# Mutations in a minibinder against a bacterial HIT domain-containing protein

Target sequence: MTERREWMPRAEWDALVRGEGCPLCVEVAALESVNTYGHTIADLRLSRLRLASNQSVRGYCVLICSKHVREPYELSGKDRRAFFEEMMQAGQALESVFQSIKMNFEILGNAVPHLHCHIIPRYYGDRAPGLPIHPDEEVVHLTVEEYEQQVASIRSTL

Starting minibinder: LKKFRAKIKFDGKSYAALLIFDDDDDDDGLITLHARFYDMKTGKAYAKDFKYDKKEIEKLSDEELKKKAIEAVKKALQ

All structures and changes in binding described here came from computation, not experiment.

## The third strand

The first mutant, Y38->R, gave a large predicted loss against the starting design, which remained the incumbent. Binder Y38 had rested on target V26, A29 and A30, whereas the arginine mutant could not be placed reliably on the target. A charged, flexible side chain probably suited this nonpolar patch poorly.

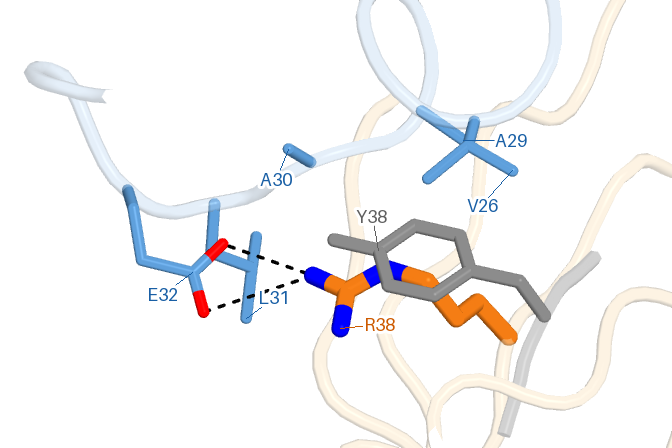
Y38->R near target V26, A29 and A30, with the old side chain in gray, the new one in orange and target residues in blue. Here and below, any dashes link polar atoms that lie close in one sampled model; the text goes by what most predictions agree on, which may be fewer bonds.

With R36->Q, predicted affinity rose, and this mutant became the incumbent. Binder R36 had lain against target C25. Glutamine kept that contact, reached target K67 and H68, and hydrogen-bonded to the backbone of S66 and H68. Binder D22 and H34 also settled against target K67, and binder A47 against H68. Removing a positive charge near the target's lysine may have helped.

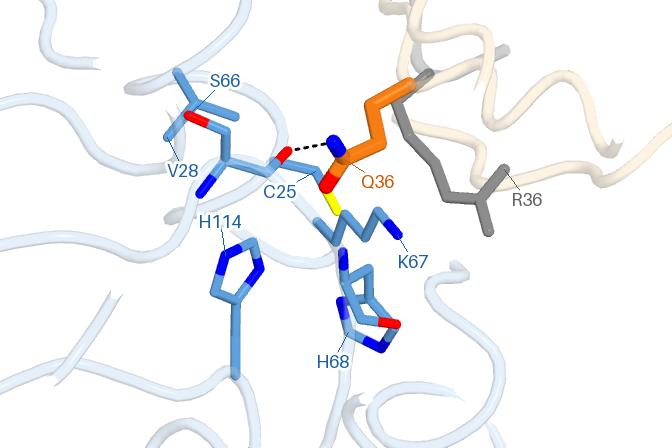
R36->Q beside target C25, S66, K67 and H68.

Y38->L came out far behind in the prediction. No dependable binding mode was found to replace the one in which tyrosine covered target V26, A29 and A30. Leucine is nonpolar, so hydrophobicity alone appeared insufficient here.

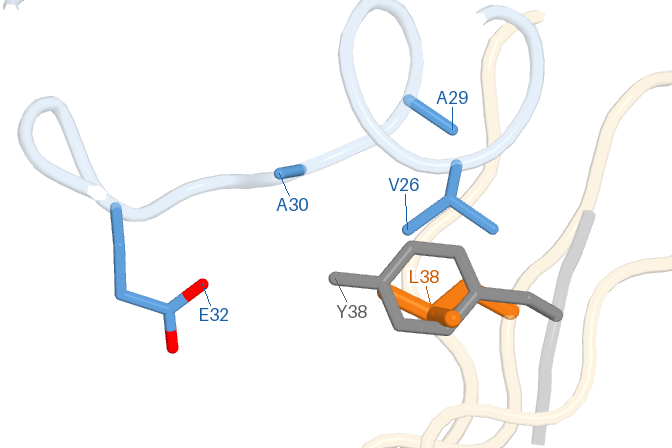
Y38->L near target V26, A29 and A30.

Y38->F left predicted affinity about level, and the incumbent was retained. Phenylalanine covered the same target residues, V26, A29 and A30, while binder D24 gained a salt bridge to target K67. The ring therefore seemed to matter, and its hydroxyl to be dispensable.

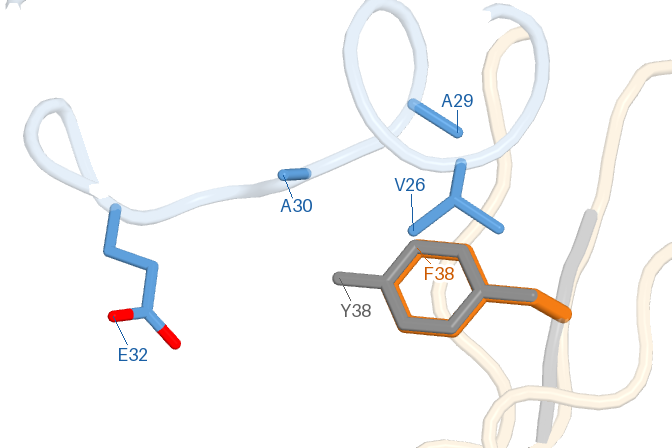
Y38->F against target V26, A29 and A30.

## The N-terminus, second strand and helix

Together, L1->A and L18->E produced a large predicted loss. Binder L1 had only grazed target R45, L46 and K67, and alanine made no lasting contact. E18 stayed against target V28 and A29, as leucine had, but met S66 through a hydrogen bond instead of packing. Binder K3 lost its hydrogen bond to the backbone of target R45, although binder D23 gained a salt bridge to K78. Burying a carboxylate against nonpolar residues was a plausible cost, but the mutations were not tested separately.

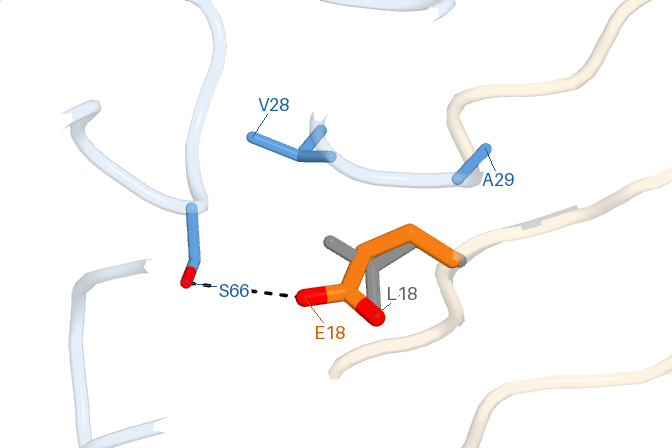
L18->E beside target V28, A29 and S66.

Predicted binding was stronger with A69->G, which was carried forward. Neither residue at this position in the binder's helix made steady contact with the target. A backbone hydrogen bond appeared elsewhere, between binder A47 and target G19, so the effect may have been indirect. The local contacts did not explain it.

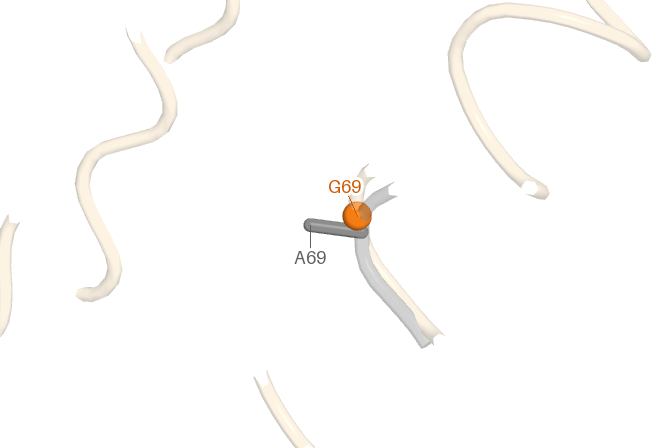
A69->G, with no target residue close enough to be drawn.

## The acidic loop and central strands

The mutant combining D25->E and Q36->Y came out ahead in the prediction and became the incumbent. Binder D25 had brushed target S76, G77 and K78, while E25 held no steady contact. Like glutamine, Y36 lay against target C25, K67 and H68 and hydrogen-bonded to the H68 backbone, but it lacked the bond to S66.

Elsewhere, binder D23 formed salt bridges with target R45 and K78, and binder K3 leaned on R45. Binder A47 lost its hydrogen bond to target G19 and its contact with H68. Either the new ring or better charge pairing by the loop could have contributed, and neither mutation could be credited alone.

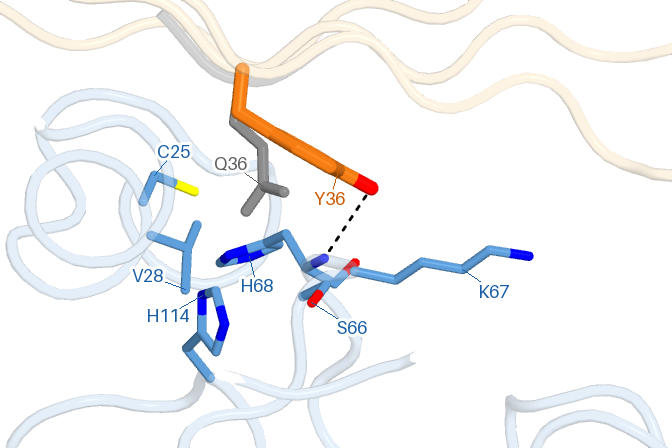
Q36->Y beside target C25, S66, K67 and H68.

Predicted affinity fell with A47->T. Both side chains on the binder's fourth strand touched target G19, so the contacts offered no clear explanation. The branched, polar threonine may have fitted less comfortably against the target's loop.

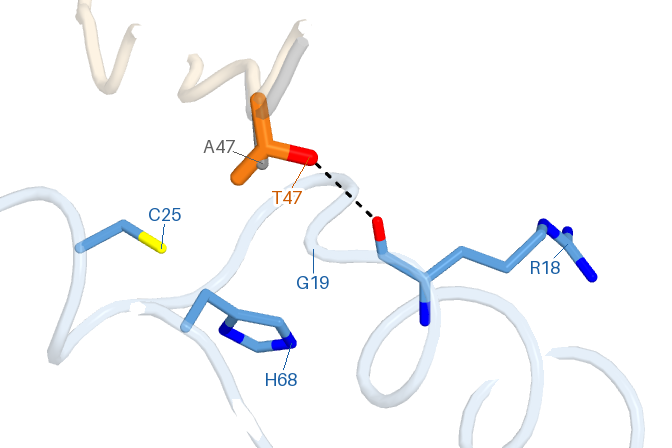
A47->T near target R18 and G19.

For L18->P, predicted binding was much weaker. Leucine had sat against target V28, A29 and S66, but the proline mutant yielded no trustworthy complex. Besides removing that side chain, proline probably disturbed the binder's second strand, since it lacks the backbone NH used in sheet pairing.

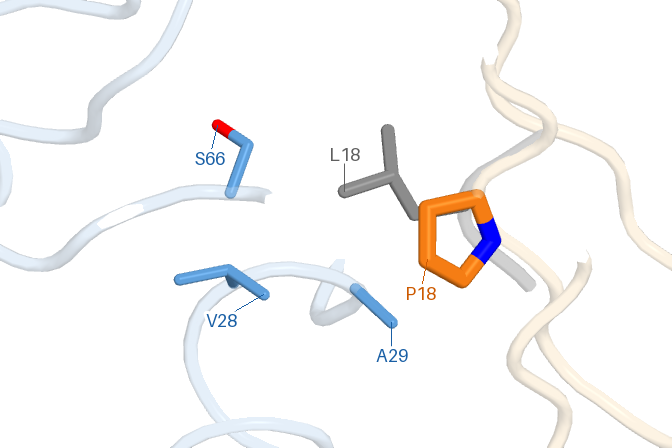
L18->P near target V28, A29 and S66.

Y36->L made little difference to predicted affinity and was not adopted. Leucine retained target C25 but gave up tyrosine's contacts with K67 and H68, including the hydrogen bond. Binder A47 regained contact with target H68, while binder K3 stopped resting on R45. Neither a ring nor a hydrogen bond seemed essential at position 36.

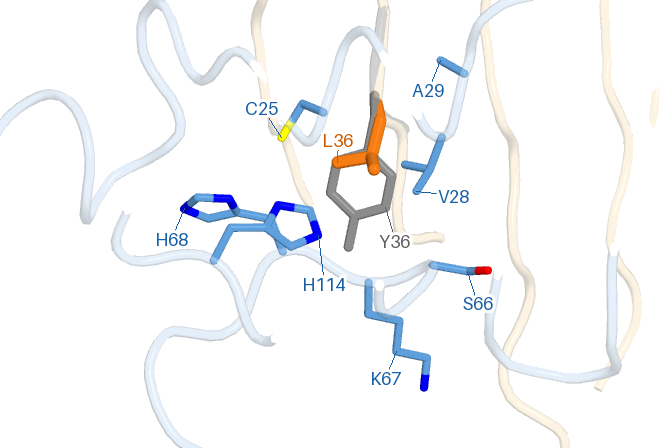
Y36->L near target C25, K67 and H68.

## The first, second and fourth strands

A predicted loss followed the pairing of R5->S with L18->A. Binder R5 had formed a salt bridge with target D43, hydrogen-bonded to the V28 backbone and lain against L31, despite the like charge of target R48 nearby. Serine merely skimmed L31. A18 still touched target V28 and A29 but no longer reached S66. Binder K3 also lost its bond to the target R45 backbone, and binder I20 its contact with K67. Either shortened side chain could have been responsible.

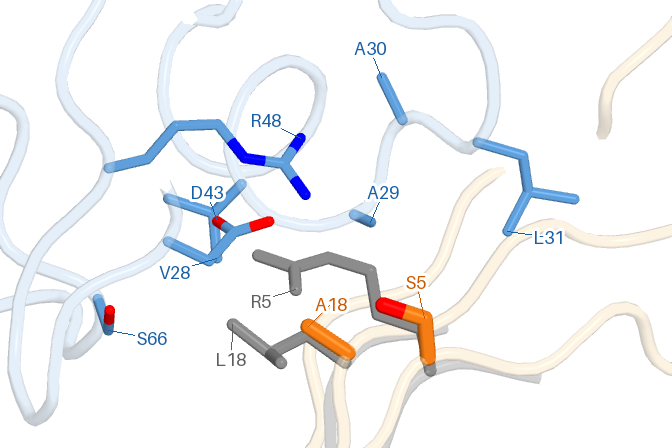
R5->S and L18->A near target V28, A29, L31, D43 and S66.

Predicted binding was essentially unchanged by Y46->H, and tyrosine stayed. Both residues made only glancing contact with target G19, consistent with a minor interface role for this binder side chain.

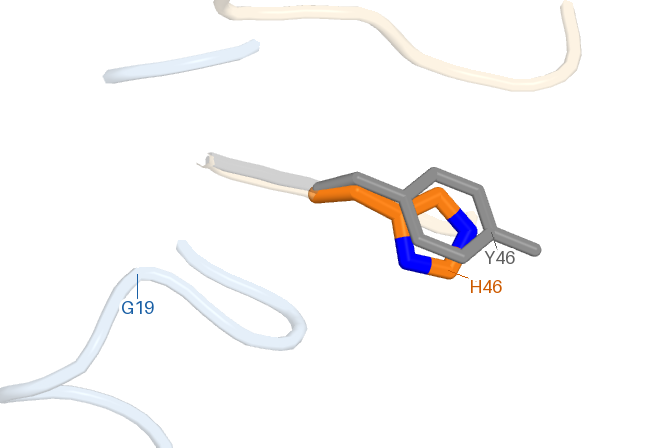
Y46->H near target G19.

R5->F with L18->T came out behind in the prediction. Phenylalanine lay against target D43 but could not replace arginine's salt bridge or its hydrogen bond to V28, and it did not engage L31. T18 kept target V28 and A29 but lost S66. Binder K3 traded its contacts with target R45 for a hydrogen bond to the S47 backbone. Bulk seemed a poor substitute for charge at position 5, although the threonine might also have accounted for the loss.

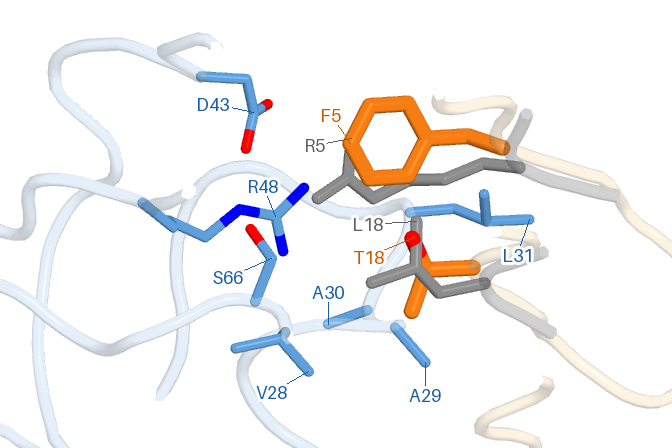
R5->F and L18->T near target V28, A29, L31, D43 and S66.

## The acidic loop and the face toward target C25

D24->A brought no appreciable predicted gain or loss and was not kept. It removed a salt bridge between binder D24 and target K78, and binder H34 lost contact with target K67. Neighbouring binder D23 still paired with K78, which may have made the lost bridge redundant.

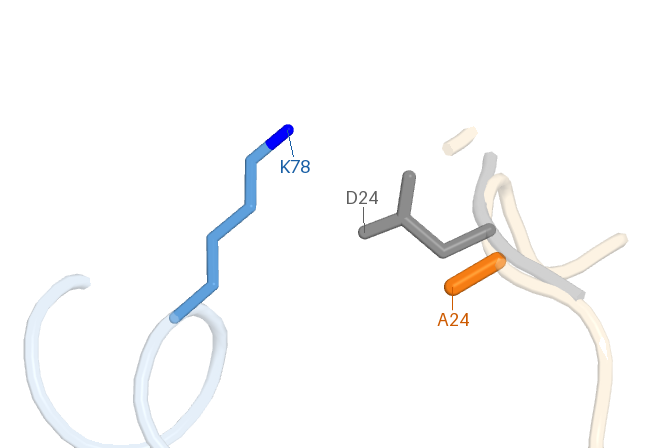
D24->A near target K78.

Predicted affinity fell sharply when A45->I was combined with I70->K. Binder A45 had nestled against target G21, joined to it by a backbone hydrogen bond. Isoleucine touched G21, C25 and V26 but lacked that bond, and binder A47 came away from target G19. Position 70, in the binder's helix, had no steady target contact in either form. The bulkier I45 may have displaced the strand from the target's loop, or K70 may have unsettled the binder's fold.

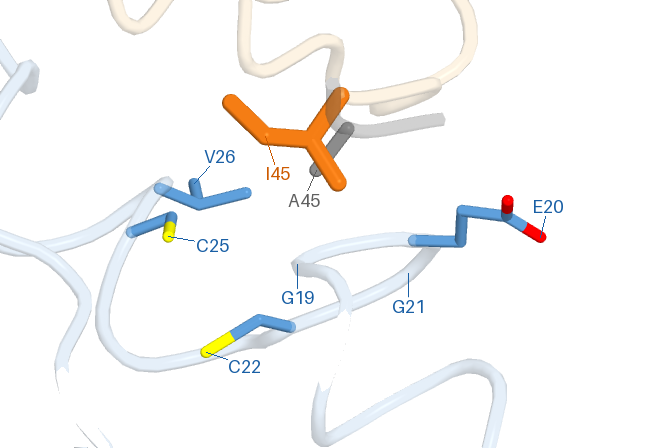
A45->I beside target G21, C25 and V26.

The reversion Y36->R gave weaker predicted binding. Arginine touched target C25 and H68 but lost K67 and the hydrogen bond to H68, and binder K3 no longer lay against target R45. Because leucine had shed similar contacts without penalty, the positive charge near target K67 was the likelier cause.

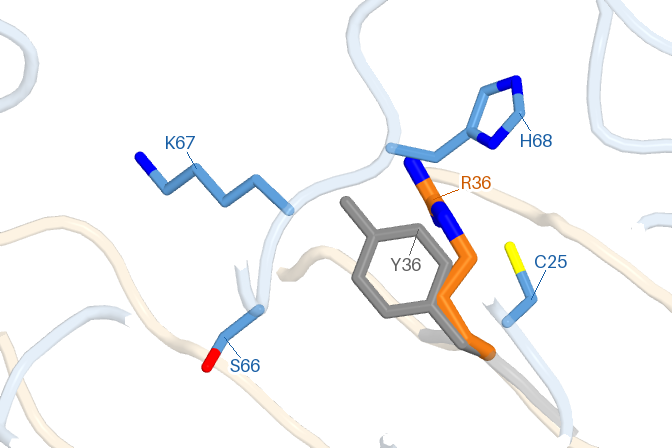
Y36->R near target C25, K67 and H68.

Y38->I incurred a large predicted loss. Isoleucine held target V26 but left A29 and A30, which tyrosine had covered. Binder D24 also lost its salt bridge to target K78, and binder H34 its contact with K67. Along with the arginine, leucine and phenylalanine mutants, this suggested that the patch needed a broad, flat ring.

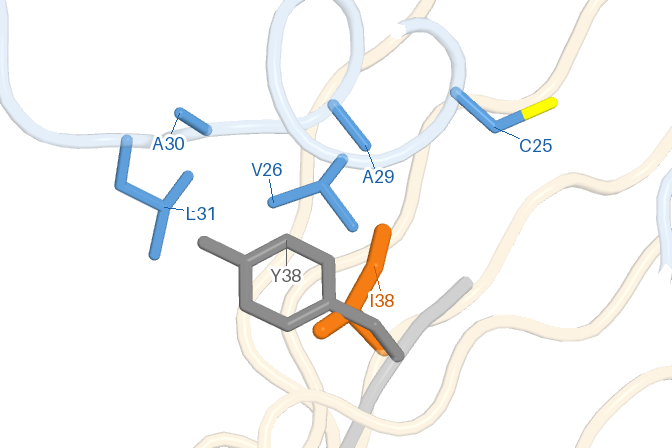
Y38->I near target V26, A29 and A30.

## The overall interface

The best design carried D25->E, R36->Y and A69->G. It came out far ahead of the starting design in the prediction, with a confidently modelled interface.

Final minibinder: LKKFRAKIKFDGKSYAALLIFDDDEDDDGLITLHAYFYDMKTGKAYAKDFKYDKKEIEKLSDEELKKKGIEAVKKALQ

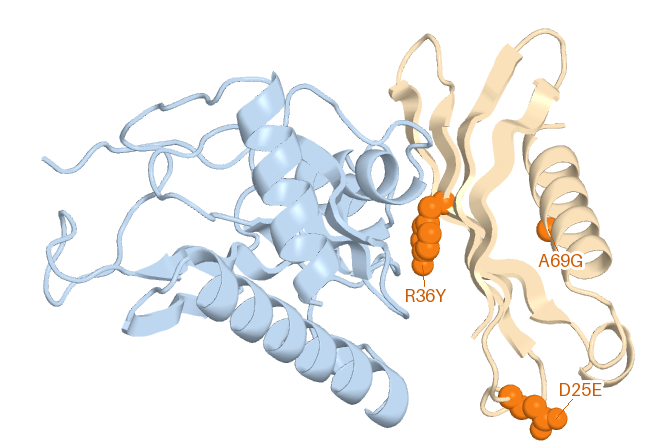
The final complex, with the target in pale blue, the binder in pale orange and the side chains that differ from the start as orange spheres.

The predictions favored nonpolar cover for the target's surface from C25 to L31. The clearest requirement was an aromatic ring, tyrosine or phenylalanine, at binder position 38 over target V26, A29 and A30; arginine and aliphatic replacements fared badly. Leucine was preferred at binder position 18, against target V28, A29 and S66, although only proline was tested there alone. Binder position 36, facing target C25, K67 and H68, did best with an uncharged residue such as tyrosine or leucine, and worse with arginine.

Around this core, the favored design matched the target's charges and exposed backbone. Binder R5 paired with target D43, binder K3 hydrogen-bonded to the backbone of L44 and R45, and the acidic binder loop met target R45, K67 and K78, with D24 dispensable. The evidence for R5 came only from double mutants. Against target G19 and G21, the predictions favored small alanines at binder positions 47 and, less certainly, 45, making added bulk there something to avoid.